Researcher: The target is a DUF2218 domain-containing protein from Pseudomonas, possibly a single domain of it: MPESSTQIATDNPQRLITRLSNHWAHKFPVTRGEGRSEISLSLGLCQLEAHGTTLRVRLKGEEDALRQLETVVASHLQRMAAEPLPEFIWNPSHPDSTRSNP

The starting binder is an antibody Fv, numbered sequentially along each chain: VH: EVQLVESGGGLVQPGRSLKLSCLASGSLRGVLAMKWIRQAPGKGLEWVASIEMLDGSTYYADTVKGRFTISRDNARNTLYLQMTSLRSEDTALYYCAAGLTLGRKIRYLFWGPGTVVTVSS VL: EIVLTQSPTTMAASPGEKVTLNCLASSSIREITWYQQKSGASPKLWIYGTSNLASGVPNRFSGSGSGTSYSLAISSMEAEDVATYYCLHSGYGVIDTFGAGTKLELK

Structure prediction before any mutation:
């Protein structure tokens, strides 16, 4: 399954994980753990992890849905942050499109 | 490509209510949010409200908070704007718009032709 | 909250003149979108991602800028360029901020 990931510098990554998880828990399944959360969105899976002052985000879904997930997750995190977050730079984990000609 | 057609505009008295509709046709793939944007006669463009496609979250300009409600009927592929407590300054051409991405960073709007709302005593 | 200030409010240019329209953001943003609106018509996408011309836009148009300062330029004014031009910042795809517009007229 295609994946996309990013890391965001922020003073309080746990606060963002908690706020985003609470926001979506009313409509989507949320699984929580220490310093982490997994949200099963209709577009795909959103995994959040706190590592010191770094928020790690991993998205899993179909290729077209990943682009929408990147935008939606980034926009929600930016609105929930106490201070403006750095630009989200997303990295695909395995681009299958490079093999469309074998 | 999305095609948008608004309806429901008209002449109403101040304090009354009006409900606008926007029928969307074509593919909604890549649409992040649907929106209402208005333009008063001789004035510029003003964002009014948005609804997110993923979770139905709604957002409103301060000038309309508490009076307008954006909603969507997925089965009818229709966006609504319920307007209440209308004022003369709500007189405008109301556009339905779809917020699209191109690639990961580029966003732009597709627009309908608009429907006219006139609030006059 | 981002505020976009367009200048000048109105501009007149003769055919062949260079035109520059400005859009100033109240704080740093990553990109701007420009719309052209002719009288009686819906706005049309003109420039996206700061500098990319939309389909059908003549090559005499260009966009540039970064941070807080953005501009739309026409290398040689033509009569068909008469319109109002709006800059737009779309905050996370859900909250839009428009400049007040620059009305470009033929001198």

Where does it sit?

Modeller: On a mostly helical surface, including target H23, W24 and much of the stretch from D64 to R79. Heavy-chain CDR-H2 lies by target W24, F28, L41, L43, V72, H76 and R79, CDR-H1 by D64 and Q68, and CDR-H3 by R67 and E70. The light chain reaches target S75, Q78 and E87. All structures and effects here are model predictions, untested by experiment.

Researcher: With the starting design as the reference, how do you rate heavy-chain G56I: helps, hurts or neutral?

Modeller: It is predicted to hurt. This CDR-H2 glycine only grazes target K27, and with isoleucine the complex cannot be placed reliably. A branched side chain may suit the loop poorly, but the contacts don't establish that.

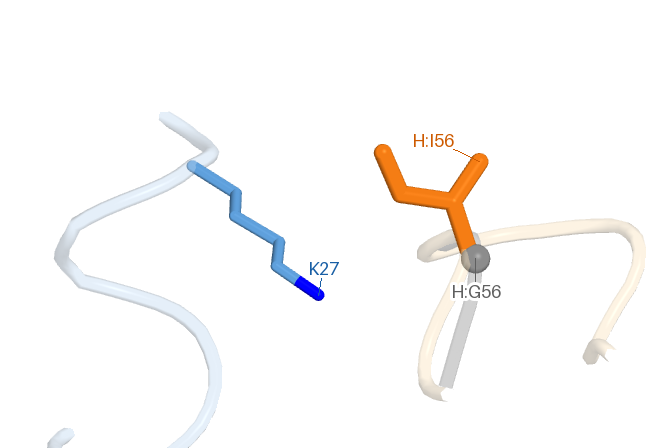
Heavy-chain G56I beside target K27, with the old side chain gray, the new one orange and target residues blue. In every panel, a dashed line is a polar contact in that particular model; the text goes by what most predictions agree on, which may be fewer bonds.

Researcher: Does light-chain G91Y weaken or strengthen the association?

Modeller: It strengthens it in the prediction, and becomes the reference. The CDR-L3 glycine has no lasting target contact, whereas tyrosine brushes target Q78 and R79, and neighbouring light-chain Y92 gains contact with target A74. The ring may help settle the loop against the helix.

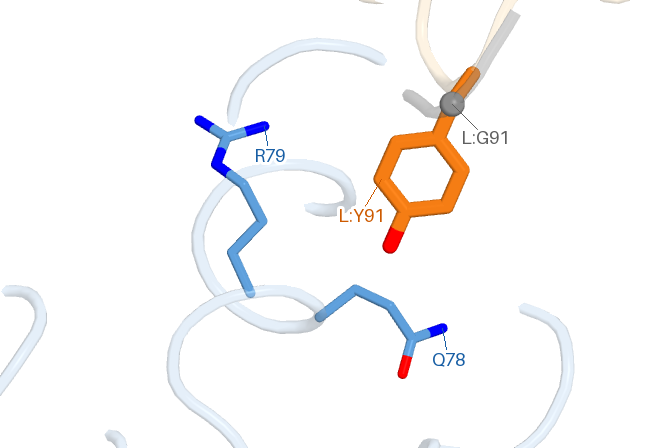
Light-chain G91Y with target Q78 and R79.

Researcher: If heavy-chain E52D were made, would binding suffer?

Modeller: Yes, predicted binding drops. Aspartate keeps this CDR-H2 position's hydrogen bond to target H76 and salt bridge to R79. However, heavy-chain L32, L54 and Y59 lose packing against target Q68, L43 and R79 respectively, despite new contacts at target T71, L85 and P86. Perhaps the shorter acid holds its partners at the expense of the surrounding fit.

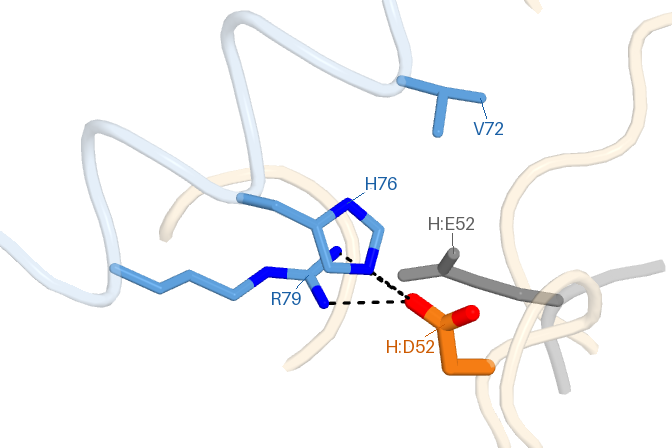
Heavy-chain E52D with target V72, H76 and R79.

Researcher: How do you rate heavy-chain D55S together with G103D?

Modeller: They hurt badly in the prediction, leaving no dependable pose. Heavy-chain D55 hydrogen-bonds to target H23 and W24 and makes a backbone hydrogen bond with K27, while heavy-chain G103 in CDR-H3 just skims target R67. Serine probably cannot replace the carboxylate, though the two mutations aren't separated.

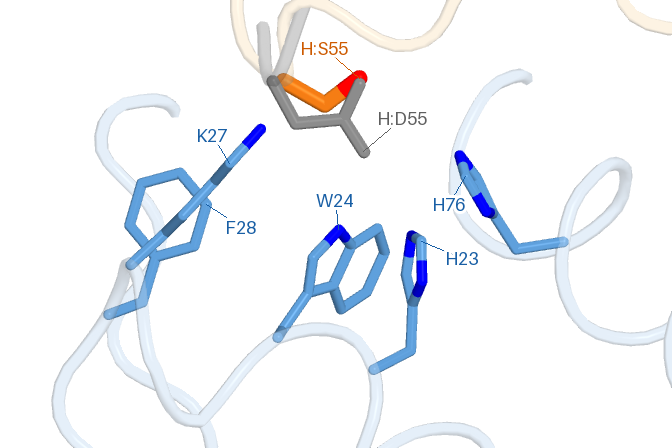
Heavy-chain D55S, laid onto the reference pose, with target H23, W24, K27, F28 and H76.

Researcher: Do heavy-chain G30A and L54Y with light-chain R30G weaken or strengthen the association?

Modeller: They greatly weaken the modelled association, and the pose becomes uncertain. Heavy-chain L54 sits in a hydrophobic pocket of target W24, F28, L41, L43 and V72, where tyrosine may be too large. But the variant also removes light-chain R30's salt bridge to target E87 and alters heavy-chain G30 near target Q68, so blame is unclear.

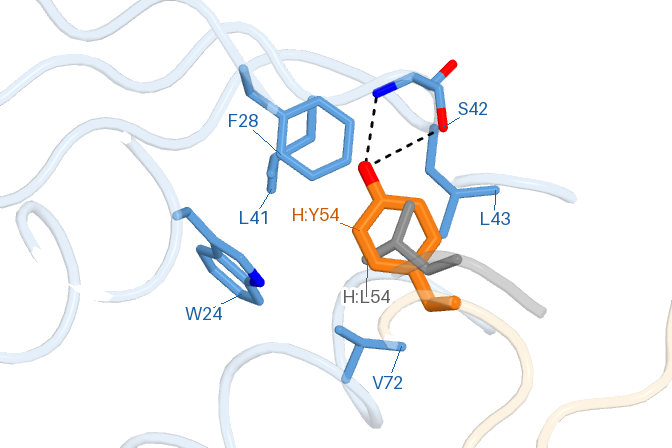
Heavy-chain L54Y among target W24, F28, L41, S42, L43 and V72.

Researcher: Would binding suffer with heavy-chain L54W alone?

Modeller: Yes, severely, according to the prediction, which finds no trustworthy placement. Here the loss belongs to one position. Tryptophan is hydrophobic too, so the likely problem is fitting a broad, rigid ring into the space leucine occupies.

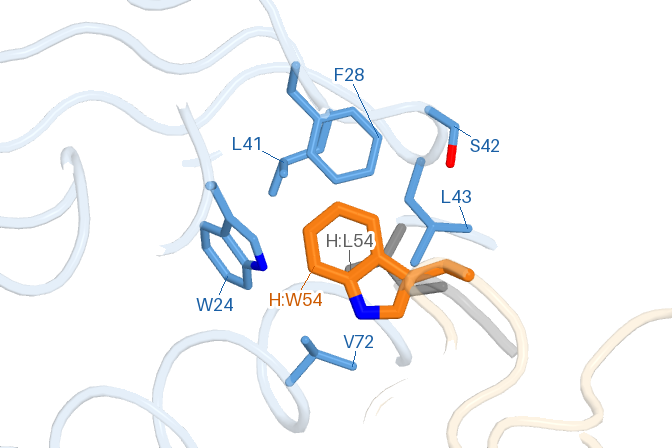
Heavy-chain L54W, laid onto the reference pose, among target W24, F28, L41, S42, L43 and V72.

Researcher: What is your rating for heavy-chain G30S and L54S with light-chain Y91D?

Modeller: They are expected to hurt greatly, and no convincing complex emerges. Small, polar serine would leave the leucine's pocket underfilled. That is only one candidate, since the light-chain ring near target Q78 and R79 also goes, as does the heavy-chain glycine by target Q68.

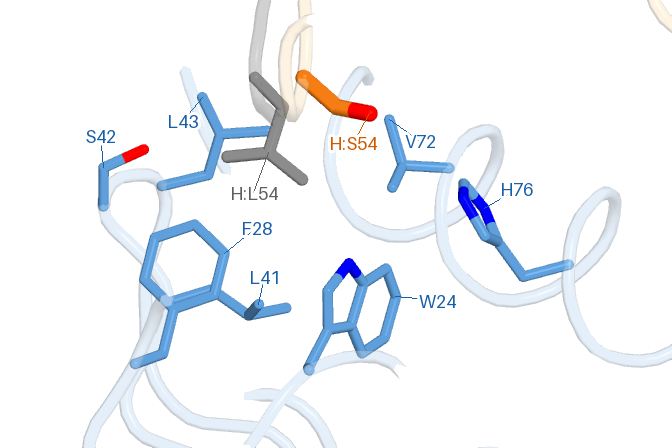
Heavy-chain L54S with target W24, F28, L41, L43, V72 and H76.

Researcher: Is the association weaker or stronger with heavy-chain V31I and light-chain Y91I and Y92F?

Modeller: Much weaker as computed, with no reliable pose. In the reference, light-chain Y92 lies along target T71, A74, S75 and Q78, while light-chain Y91 and heavy-chain V31 make only glancing contacts. Losing both tyrosine hydroxyls and a ring could matter on this partly polar surface, but no mutation is isolated.

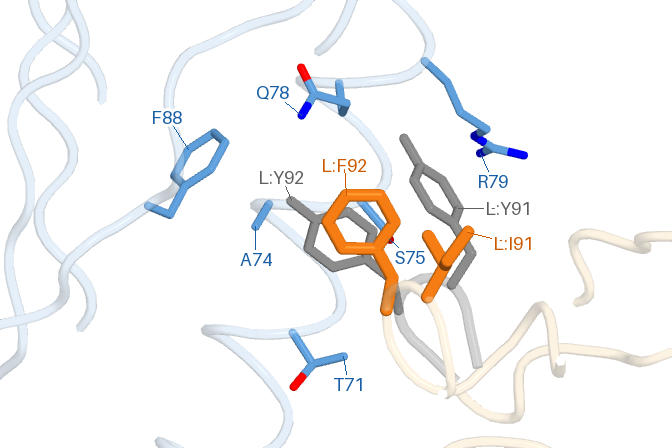
Light-chain Y92F and Y91I with target T71, A74, S75, Q78 and R79.

Researcher: If heavy-chain E52N, Y59Q and G103Y were made, would binding suffer?

Modeller: Yes, the predicted loss is large, and the binder's position is unresolved. Heavy-chain E52 pairs with target R79, and heavy-chain Y59 both hydrogen-bonds to that arginine and rests against it. Removing the charge and the ring plausibly loosens this grip, although added bulk near target R67 could contribute.

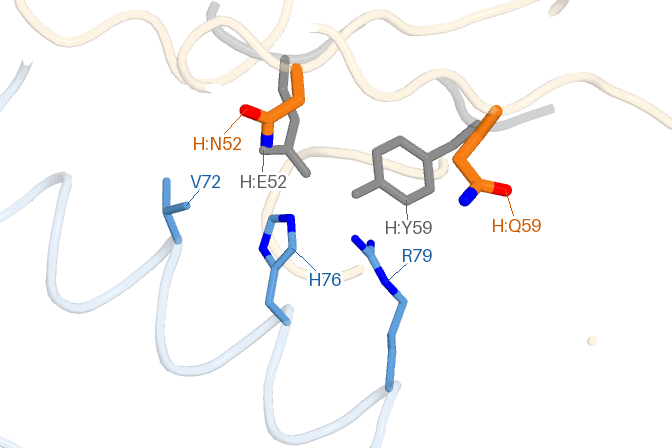
Heavy-chain E52N and Y59Q with target V72, H76 and R79.

Researcher: Rate heavy-chain G56T: helps, hurts or neutral?

Modeller: It hurts in the model. Threonine turns glycine's faint contact with target K27 into a hydrogen bond, but heavy-chain E52 loses its bond to target H76. Like isoleucine, threonine branches close to the backbone, which may disturb the loop.

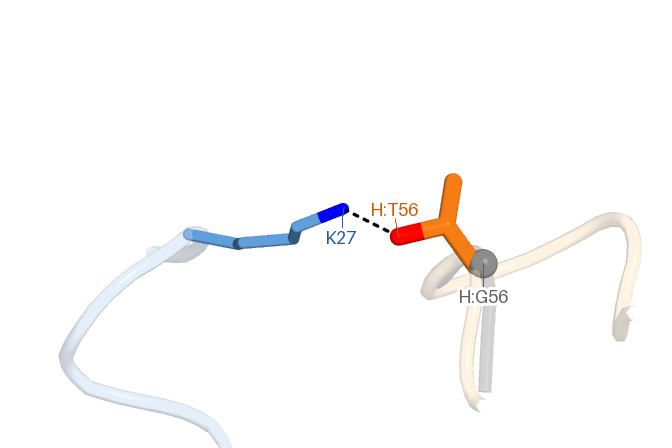
Heavy-chain G56T beside target K27.

Researcher: Do heavy-chain G56L, G103S and R104L weaken or strengthen the association?

Modeller: Neither, as predicted, so the reference stays. The pose shifts: heavy-chain L104 lies against target S75, where the arginine meets R67, E70 and W90. Heavy-chain L56 and S103 only skim the target. New packing at target V72 and F28 may offset losses such as light-chain R30's salt bridge to target E87. In this combination, at least, position 56 tolerates a side chain.

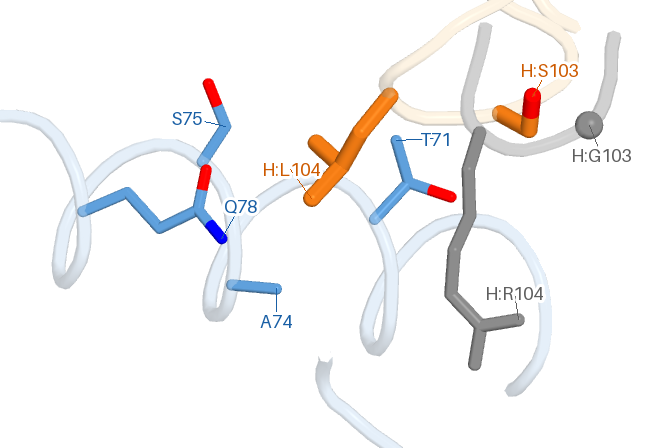
Heavy-chain R104L and G103S with target T71, A74, S75 and Q78, the old binder laid onto the new pose.

Researcher: Would binding suffer with heavy-chain G30L and light-chain R30S?

Modeller: No, predicted binding improves, and both mutations enter the reference. In CDR-H1, leucine rests against target D64, where glycine merely brushes Q68. In CDR-L1, serine gives up the salt bridge to target E87 and has no regular contact. The added packing may explain the gain, but the pair shows only that the salt bridge is dispensable here.

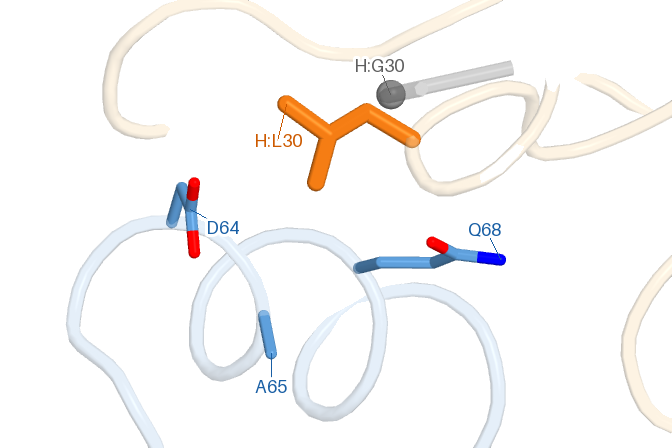
Heavy-chain G30L with target D64, A65 and Q68.

Researcher: How would you rate heavy-chain L32N, L54M and G103P?

Modeller: They are predicted to hurt greatly. Asparagine keeps heavy-chain L32's contact with target Q68 but drops T71. Methionine still occupies the hydrophobic pocket, and proline meets target R67 as heavy-chain R104 leaves it. Heavy-chain E52 also loses packing against target H76. These modest changes don't explain so large a decline.

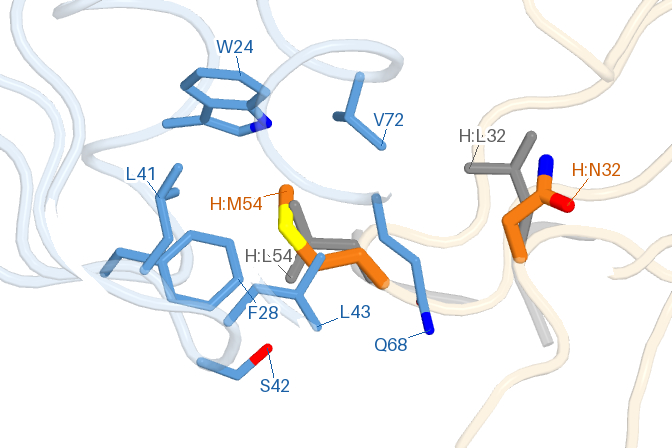
Heavy-chain L54M and L32N with target W24, F28, L41, L43, Q68 and V72.

Researcher: Does light-chain Y91E weaken or strengthen the association?

Modeller: It weakens the computed association. Although target R79 is nearby, glutamate forms no lasting contact, and light-chain Y92 loses touch with target T71. This suggests that the tyrosine supports its neighbour in a way a flexible acid cannot.

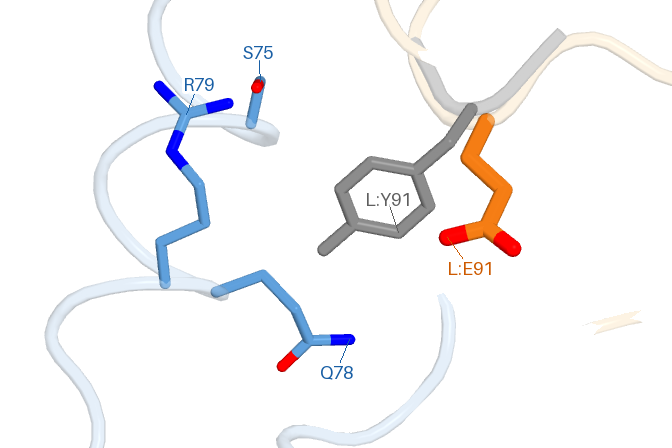
Light-chain Y91E with target S75, Q78 and R79.

Researcher: If heavy-chain S57D were made, would binding suffer?

Modeller: No, it should hold steady in the model, and the reference is unchanged. Aspartate hydrogen-bonds to target H23 and H76, which this CDR-H2 serine hardly reaches. Meanwhile heavy-chain E52 leaves target H76 and meets V72, and heavy-chain L54 loses target F28. It looks like an even trade.

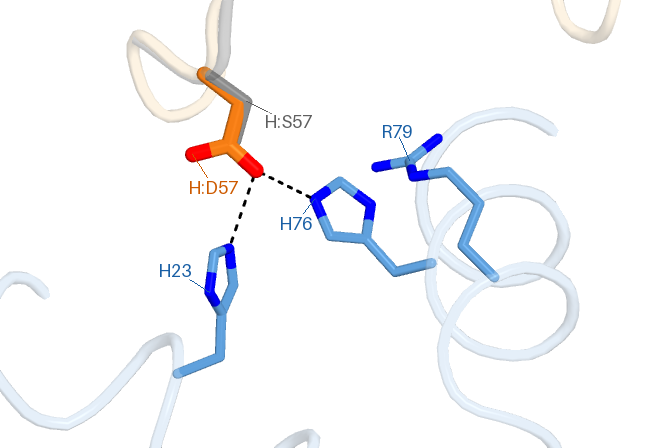
Heavy-chain S57D with target H23, H76 and R79.

Researcher: Rate heavy-chain T101N, R104D and R107G together.

Modeller: They help in the prediction, and all become part of the reference. In CDR-H3, asparagine replaces threonine's glancing contacts with packing against target R67 and a hydrogen bond to T71. R104D sacrifices a salt bridge to target E70 but removes a positive charge beside R67, which the aspartate only grazes. R107G drops a faint contact with target T71, and heavy-chain L30 gains target A65. Better bonding and less repulsion are both plausible, and the credit can't be divided.

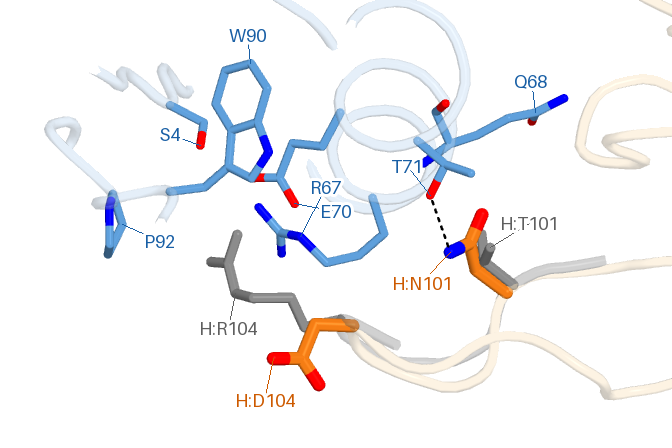
Heavy-chain R104D and T101N with target R67, Q68, E70, T71 and W90.

Researcher: Do heavy-chain E52D and light-chain I29V weaken or strengthen the association?

Modeller: They weaken it sharply, by prediction. Neither light-chain residue at 29 holds a target contact. Aspartate keeps the hydrogen bond to target H76 and adds a salt bridge to R79, but lacks glutamate's packing against H76. CDR-L3 gains contacts with R79, while heavy-chain L30 loses target D64, V31 loses its backbone bond with target Q68, and Y59 loses packing against R79. The shorter acid may tilt the binder away from its CDR-H1 contacts.

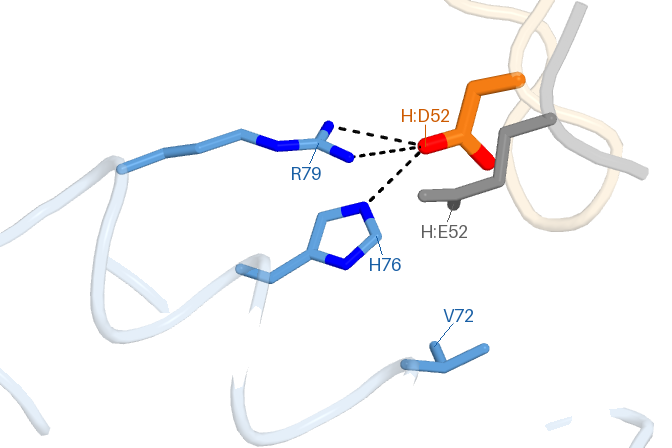
Heavy-chain E52D with target V72, H76 and R79.

Researcher: Would binding suffer if heavy-chain E52D came with light-chain S30R?

Modeller: Yes, predicted binding suffers greatly. Unlike serine, the arginine reaches target E87 and the backbone of L85, and aspartate again engages target H76 and R79. Yet heavy-chain L30 loses target D64 and A65, and heavy-chain V31 loses its bond with target Q68. The recurring CDR-H1 losses point toward E52D, which is also unfavourable alone.

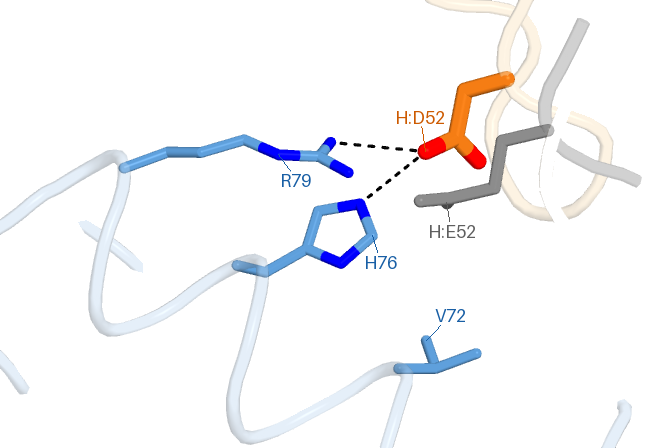
Heavy-chain E52D beside target V72, H76 and R79.

Researcher: Which design comes out best overall?

Modeller: The one carrying heavy-chain G30L, T101N, R104D and R107G with light-chain R30S and G91Y. It is predicted to bind far better than the start, with a confidently modelled interface: VH: EVQLVESGGGLVQPGRSLKLSCLASGSLRLVLAMKWIRQAPGKGLEWVASIEMLDGSTYYADTVKGRFTISRDNARNTLYLQMTSLRSEDTALYYCAAGLNLGDKIGYLFWGPGTVVTVSS VL: EIVLTQSPTTMAASPGEKVTLNCLASSSISEITWYQQKSGASPKLWIYGTSNLASGVPNRFSGSGSGTSYSLAISSMEAEDVATYYCLHSYYGVIDTFGAGTKLELK

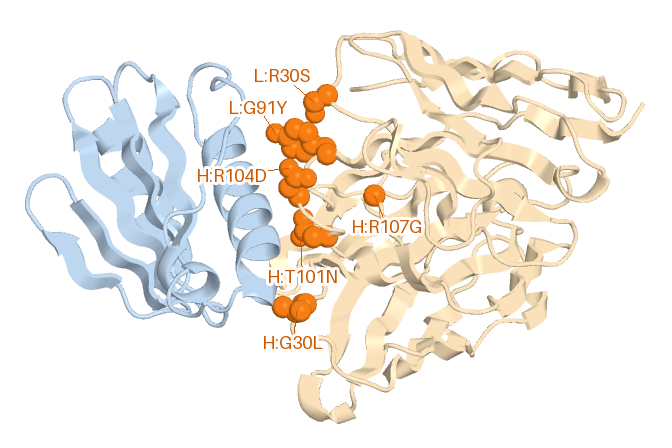
The final complex, with the target pale blue, the binder pale orange and side chains that differ from the start as orange spheres.

Researcher: What does this target want from a binder?

Modeller: The predictions favor a CDR-H2 core, with heavy-chain leucine 54 in the hydrophobic pocket and aspartate 55 bonding to target H23, W24 and H76. They favor heavy-chain glutamate 52 at target H76 and tyrosine 59 at target R79.

Along the helix, they favor heavy-chain R29 paired with target D64, leucines at 30 and 32 for packing, V31's backbone bond with target Q68, and asparagine 101 bonding to target T71. Light-chain tyrosine 92 covers the surface from target T71 to Q78, apparently supported by tyrosine 91. Many of these preferences rest on contacts and combined mutations.

They disfavor tryptophan at heavy-chain 54, a shortened acid at 52, isoleucine or threonine at 56, and glutamate at light-chain 91. Positive charge beside target R67 may also be worth avoiding, as is an extra hydrogen bond or salt bridge that costs the surrounding fit.